# Designing a minibinder for the strands and loops of CheW

A protein surface made of strands and loops poses a mixed chemical problem. Nonpolar side chains lie beside exposed backbone groups and charged residues, so a binder has to cover the greasy parts while replacing the hydrogen bonds that the polar parts make with water. Here that surface belongs to CheW, a chemotaxis protein from Leptonema, and the binder is a 67-residue miniprotein with three helices and a tail.

The target sequence: MNREFLTWYVGEQIYGLELHRCKEVEKNLRLTPVPNAKTYIAGIVNLRGDVVTVIDLRQLLRKQTIERPERLQIIRLKSTGTQVAVIAEKIDDILSIADESLEPAGAHMEEQEGYYIQYVAITKKGPILILNSERLLAGRN

The starting binder: RSRERIRRLARQIRRKIPFQLDESTLKGLRSKRDRDRLVRYLLEELLENDEENASSSGGSFDIDDFR

Structure prediction before any mutation:
Amino acid sequence: MNREFLTWYVGEQIYGLELHRCKEVEKNLRLTPVPNAKTYIAGIVNLRGDVVTVIDLRQLLRKQTIERPERLQIIRLKSTGTQVAVIAEKIDDILSIADESLEPAGAHMEEQEGYYIQYVAITKKGPILILNSERLLAGRN
Amino acid sequence: RSRERIRRLARQIRRKIPFQLDESTLKGLRSKRDRDRLVRYLLEELLENDEENASSSGGSFDIDDFR
């Protein structure tokens, strides 16, 4: 059985989400910073009447501090509740990936990555880290 | 123009505070007055950025339009 994924770059790492979990891609956005926010909260933005929280995957997954450009591209998740997006530095592709090529995120991942990564997809472009959209939407205690 | 739009945005900002702030900052925001100030600050900044984002439109596309 194959599933479709939207893939994108953050640095040299490729991430993905199941396509049906993605609502939209927005470009050239200036975010509103939130004072004293968790380090992985890049800010908020109003998208057609919805206040969307934007997450920085470099901070969330690897605790990396990198200067962000003034205007960003984001992938907004589908949700009936909490509105969340992730920064996408460069959109890559929409890939059809067989279930057999999806390996569960393993015990060998760092604890923070293992919480937010659902699968590692093995592809011609190398490994793609498939995010757990439900955990992104819920956040972590 | 729309007071309802502004109120809707403010309610959303207020609901996001526990999700967004670190634990030590949340503990310091115990009074309703301090939370109201934060919501007002973010709302004003958000609305200002709306104007910037509208004037710099880079485009968007809905994933459902990939058919």

Every structure and every change in binding described here comes from computation rather than experiment. Each design is built on, and compared with, the best binder so far, which we call the parent sequence. Replacements are always in the binder, and target residues are labelled as such.

## Q12K/F66L

In helix 1, Q12 rests against target D50 and V51 and hydrogen-bonds to the backbone of target G49 and V51. F66, in the tail, touches target I94. Next to the parent sequence, the Q12K/F66L variant is predicted to bind CheW worse, and it is set aside.

K12 gains a salt bridge to target D50 but loses the hydrogen bond to target V51, while L66 still reaches target I94. An exposed charge pair may be poor compensation for a bond to the backbone, though the smaller side chain at position 66 could also contribute.

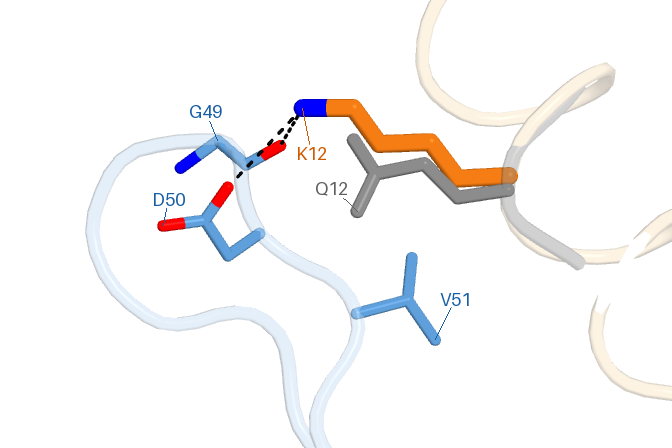
Q12K beside target G49, D50 and V51, with the old side chain in gray, the new one in orange and target residues in blue. In every panel, a dashed line is a polar contact in that particular model; only those that persist from model to model count as bonds in the text.

## I13Y/G58L

I13, in helix 1, leans on target V51, and G58 in the tail only grazes target K27 and N28. Following I13Y/G58L, predicted binding is sharply reduced, so the parent sequence stays.

The variant cannot be placed reliably on CheW, leaving no new contacts to read. Tyrosine may be too bulky beside target V51, or leucine may deny the tail a bend that glycine allows.

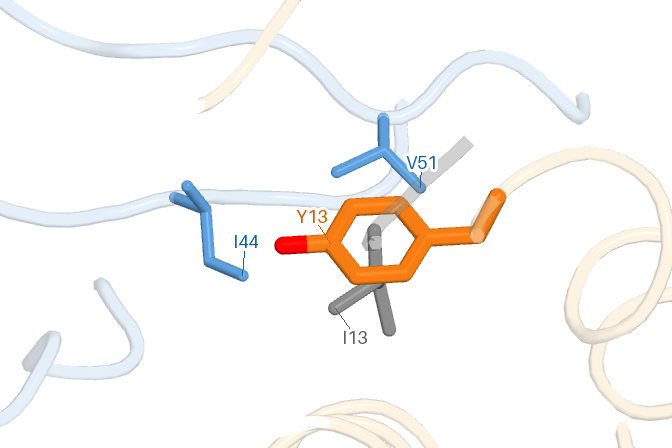
I13Y with target I44 and V51.

## I63V

The tail residue I63 touches target L19, C22, K23 and E24, and its backbone pairs with that of target K23. The model says I63V leaves the interface about as strong as before, and the replacement is not kept.

Valine makes the same contacts. Both side chains are beta-branched and suit an extended backbone, so isoleucine's extra carbon appears dispensable.

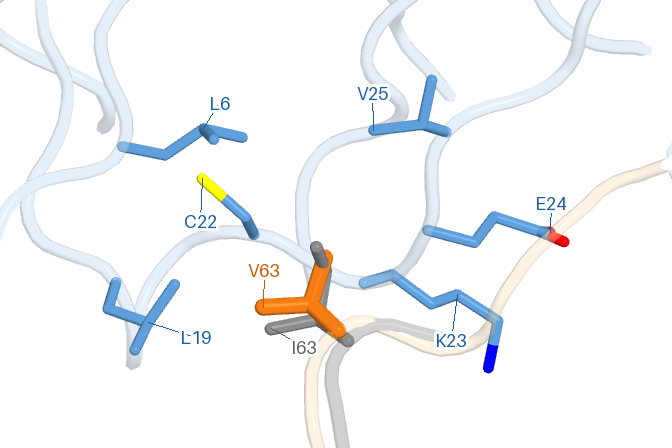
I63V among target L6, L19, C22, K23, E24 and V25.

## F19Y/N49D

F19, near the end of helix 1, lies against target T53, and its backbone hydrogen-bonds to target K38. In helix 3, N49 touches target R30 and hydrogen-bonds to target T32 and the backbone of target L31. Where F19Y/N49D is made, the binder's predicted affinity climbs, and this design becomes the parent sequence.

Y19 keeps the old contacts, adds target T82, V84, A138 and G139, and hydrogen-bonds to the backbone of target L136. D49 loses the bond to target L31 but retains the others, placing a negative charge near target R30. The wider reach of the ring and the complementary charge are both plausible benefits, and this design cannot separate them.

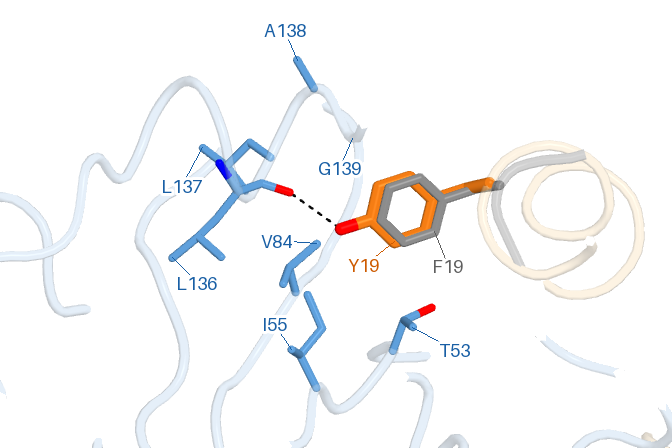
F19Y with target T53, I55, V84 and L136 through G139.

## L9E/R67I

L9, in helix 1, sits against target G49, while R67 at the tip of the tail forms a salt bridge with target E4. Assuming the binder acquires L9E/R67I, the complex is expected to be far less stable. Neither replacement goes forward.

No trustworthy bound structure emerges. Glutamate may pay heavily for shedding water where leucine used to sit, and isoleucine cannot form the tail's salt bridge. Either or both could be responsible.

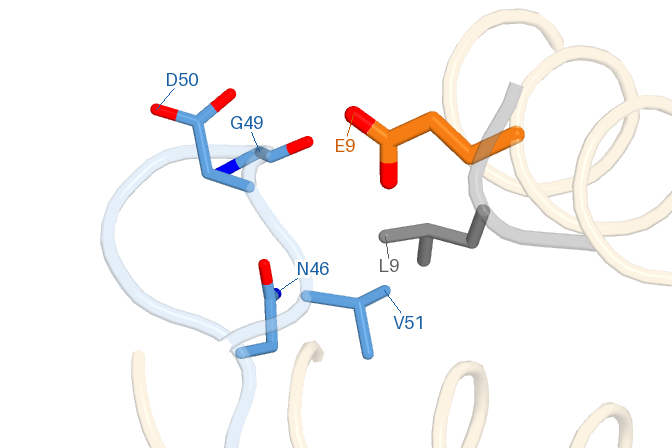
L9E, with the variant laid onto the earlier design's pose, near target N46, G49, D50 and V51.

## Y19Q/F66Y

Y19 spans the patch around target T53 and V84 and bonds to the backbone of target L136, while F66 touches target I94. Compared with the parent sequence, Y19Q/F66Y is predicted to bind about equally well, and it is not adopted.

Q19 retains only its backbone hydrogen bond to target K38, and Y66 still meets target I94. The contacts do not explain why losing so much at position 19 costs so little, but the result suggests the ring is not essential.

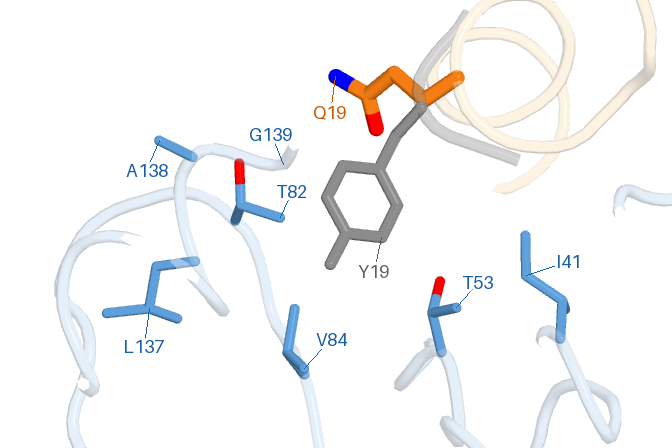
Y19Q with target I41, T53, T82, V84 and L137 through G139.

## E45R

E45, in helix 3, just brushes target T32. After E45R, computed binding is essentially unaltered, and the parent sequence stands.

Arginine makes the same glancing contact, although binder E52 loses a salt bridge to target R30. Position 45 probably lies too far toward the rim for its charge to matter.

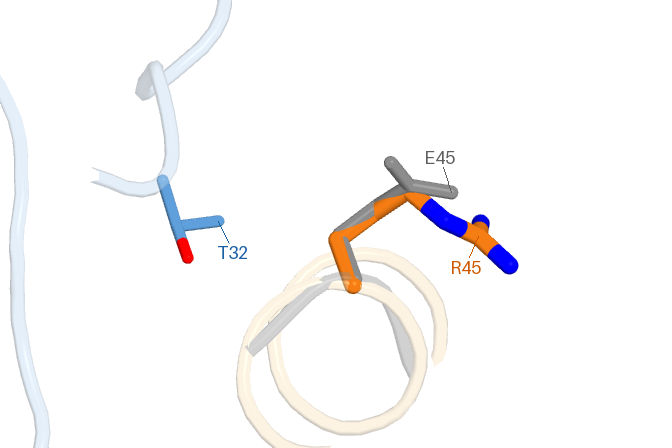
E45R beside target T32.

## Y19F/G59N

This design removes the hydroxyl from Y19, the residue that hydrogen-bonds to target L136. It also replaces G59, whose backbone pairs with that of target K27. According to the model, Y19F/G59N leaves the strength of the interface intact, and the parent sequence is retained.

F19 loses the bond to target L136 but still touches target T53, T82, V84 and G139, and N59 preserves the backbone pairing. This is further reason not to credit the earlier gain to tyrosine alone. N49D may matter, though it is not tested by itself.

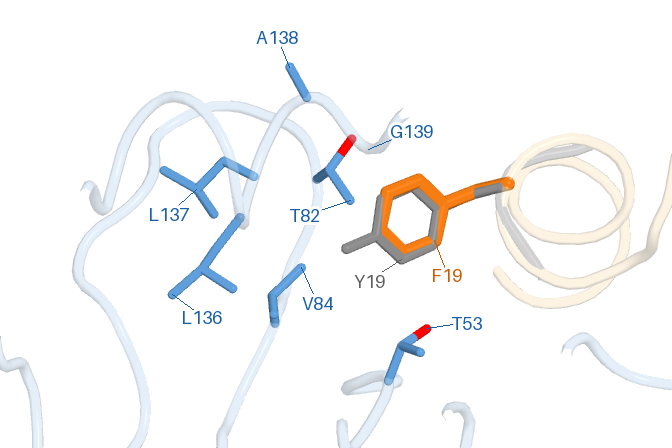
Y19F with target T53, T82, V84 and L136 through G139.

## F61H

In the tail, F61 lies against target V25, and the two residues hydrogen-bond through their backbones. With F61H in place, modelled affinity is preserved, and the parent sequence keeps phenylalanine.

H61 has no persistent contact with CheW, and nearby G59 loses its bond to target K27. Since the tail can loosen here without an evident penalty, this stretch probably contributes little.

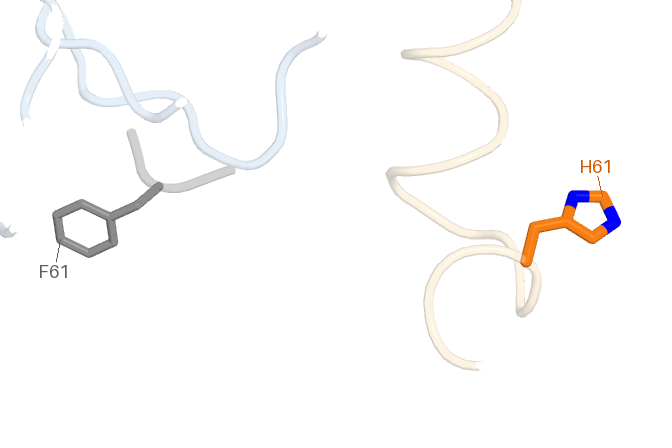
F61H, with the old binder laid onto the new pose and no target residue close enough to draw.

## E52H

E52, in helix 3, forms salt bridges with target R30 and R71. If the binder takes on E52H, the complex is predicted to be about as stable as before. The replacement is not carried forward.

Histidine gives up the salt bridges but rests against target R30 and hydrogen-bonds to it. Elsewhere, binder D22 gains a backbone bond to target N36, while Y19 loses some packing. These changes may balance, or the salt bridges may be worth little because water competes for them.

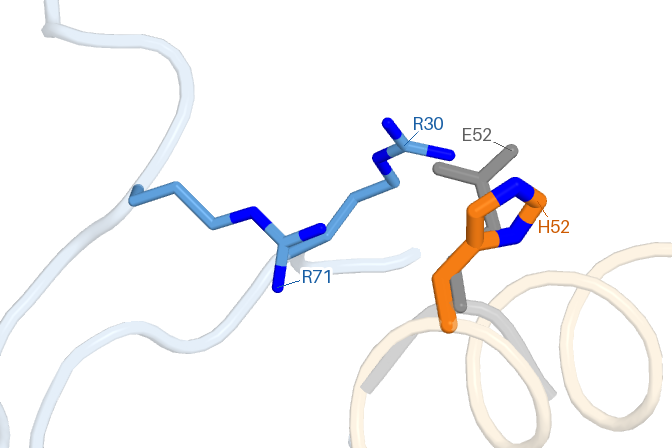
E52H with target R30 and R71.

## Y41W/N53Q

Both positions lie in helix 3. Y41 rests on target P35, while N53 touches target L29 and hydrogen-bonds to target R71 and the backbone of target R30. Against the parent sequence, Y41W/N53Q is predicted to bind far worse, and it is dropped.

W41 still meets target P35. Q53 keeps the bond to target R30 but loses the one to target R71, and binder D49, G59 and R67 lose contacts too. Glutamine's extra carbon may upset a closely spaced polar network, although the bulk of tryptophan could also be to blame.

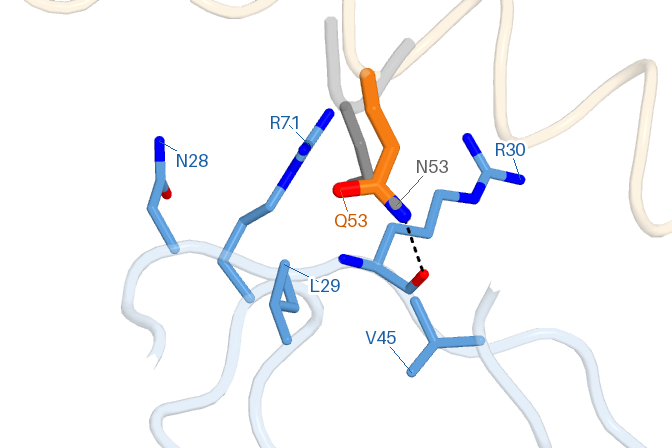
N53Q among target N28, L29, R30, V45 and R71.

## Q20I

Q20, at the end of helix 1, touches and hydrogen-bonds to target T53, and its backbone pairs with that of target K38. Following Q20I, predicted binding is enhanced. The replacement joins F19Y and N49D in the parent sequence.

I20 sacrifices the hydrogen bond to target T53 but keeps the backbone pairing and nestles among target V34, A37 and T53. The backbones of binder P18 and L21 now bond to target K38 as well. This largely nonpolar spot seems to suit a branched hydrocarbon better than an amide, and the fit may steady the neighbouring backbone.

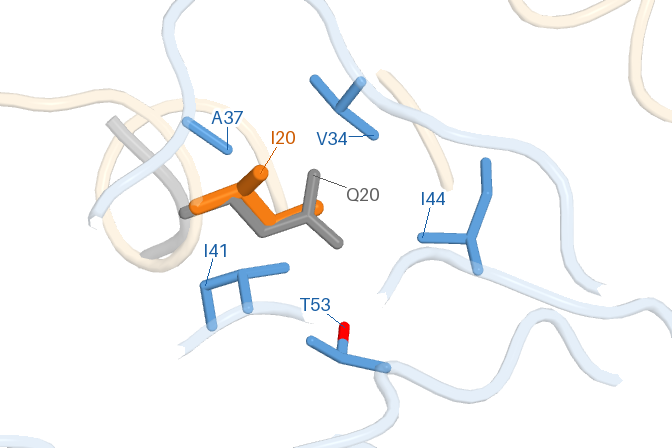
Q20I with target V34, A37, I41, I44 and T53.

## S56I

S56, at the end of helix 3, hydrogen-bonds to target R71 and, through its backbone, to target N28. The model finds the interface about equally strong with S56I, so serine stays.

I56 trades those bonds for packing against target R71, while binder D49 and E52 gain salt bridges to target R30. E52 also comes near the like charge of target E70. The gains and losses plausibly cancel.

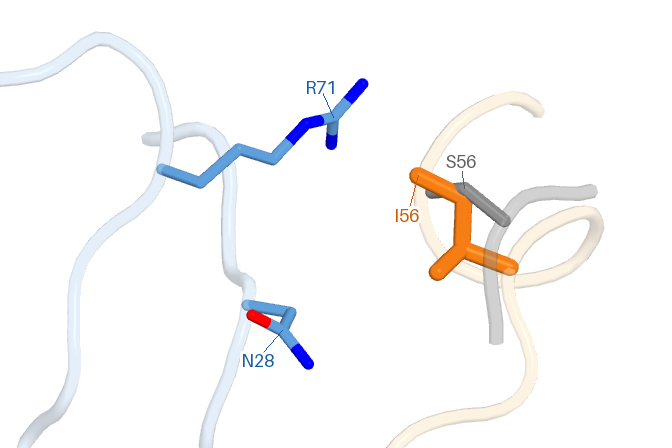
S56I beside target N28 and R71.

## E45R alongside I20

In the current parent sequence, E45 still makes only slight contact with target T32. When E45R is made here, predicted affinity holds steady, and glutamate is retained.

R45 likewise only skims target T32. A neutral result in both backgrounds supports the idea that this position accepts either charge.

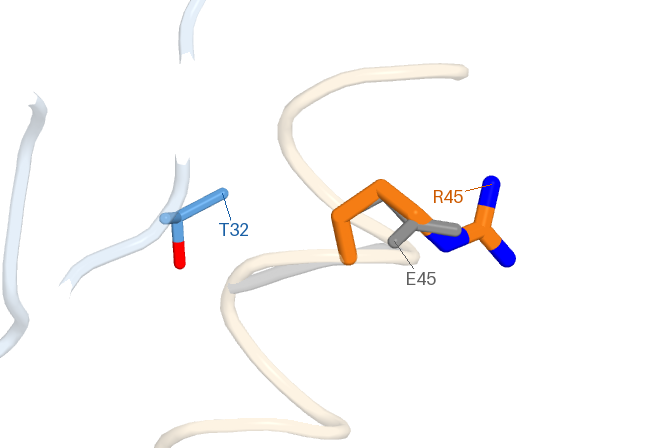
E45R next to target T32.

## E23D

E23, in helix 2, has a marginal contact with target N141. Should the binder acquire E23D, the complex is expected to be about as stable as before, and the parent sequence is unchanged.

The shorter aspartate grazes target K38 instead. With the charge conserved and neither side chain firmly engaged, there is probably little to gain or lose.

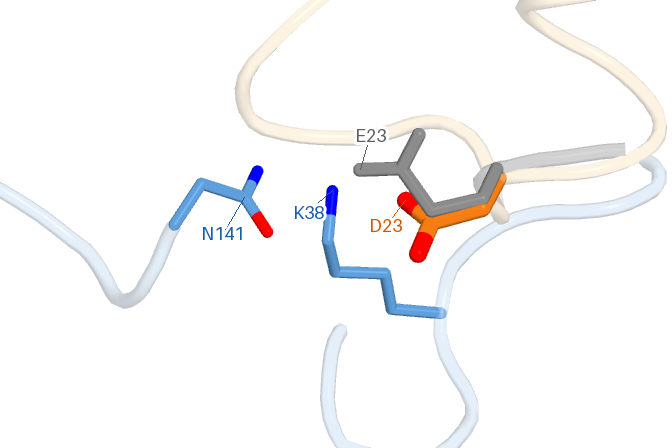
E23D with target K38 and N141.

## R33G

R33, in helix 3, makes no lasting contact with CheW. Beside the parent sequence, the R33G variant is predicted to bind about equally well, and it is not taken up.

G33 does not engage the target either. Glycine often destabilizes helices, but any such cost does not show in this comparison.

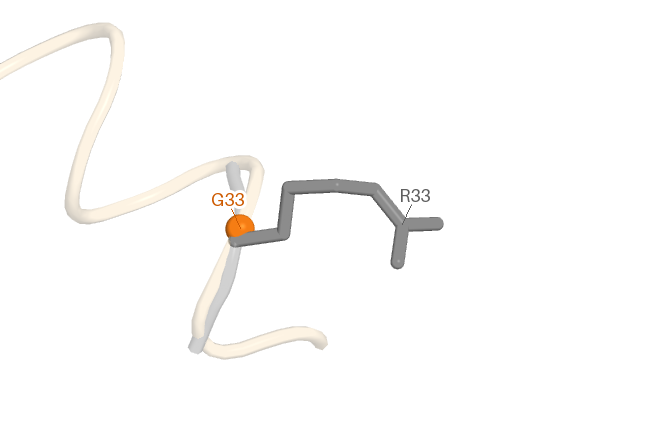
R33G, with no target residue near enough to draw.

## D22A/N53F

D22, in the loop after helix 1, pairs its backbone with that of target N36. N53 touches target L29 and hydrogen-bonds to target R30 and R71. Following D22A/N53F, computed binding is reduced, and the parent sequence stays.

A22 keeps its backbone bond, whereas F53 has no stable contact with CheW, and binder E52 loses its salt bridge to target R71. Position 53 is the likelier cause, since a phenyl ring cannot replace asparagine's hydrogen bonds, but D22A may contribute.

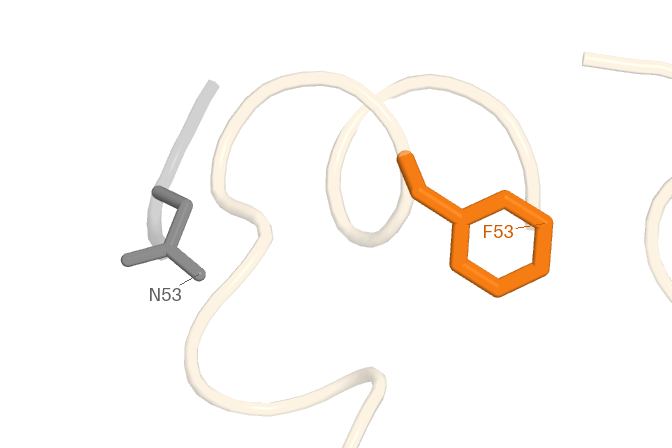
N53F, with the old binder laid onto the new pose and no target residue close enough to draw.

## What CheW asks of a binder

The best design overall carries F19Y/Q20I/N49D and is predicted to bind better than the starting binder, with a confidently modelled interface.

Its sequence: RSRERIRRLARQIRRKIPYILDESTLKGLRSKRDRDRLVRYLLEELLEDDEENASSSGGSFDIDDFR

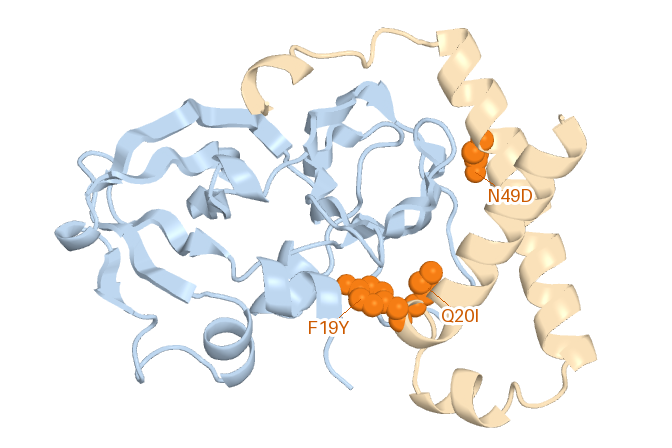
The whole final complex, with the target in pale blue, the binder in pale orange and the side chains of F19Y, Q20I and N49D as orange spheres.

The predictions favor a branched nonpolar residue at binder position 20, set against target V34, A37 and T53 and flanked by backbone hydrogen bonds to target K38. Q20I is the only gain traced to a single replacement. Y19 and D49 are favored as a pair, although designs with phenylalanine or glutamine at position 19 fare about as well.

In the modelled complex, helix 1 covers target G49 through V52 with nonpolar L9 and I13 and hydrogen-bonding Q12 and K16. Helix 3 sets Y41 on target P35, L42 on target V34 and L46 by target I44 and V51, while the short amide of N53 links target R30 and R71. Of these, K16, L42 and L46 are never varied, so their importance rests on contacts alone.

The predictions argue against a negative charge at position 9, lysine at 12, larger side chains at 13 or 41, and a longer or aromatic residue at 53, with the caveat that each comes from a paired replacement. Positions 23, 33, 45, 52, 56, 61 and 63 tolerate the replacements tried without improving. Overall, they favor a binder that covers CheW's nonpolar patches with snugly sized side chains and preserves the hydrogen bonds from its helices to the target's backbone.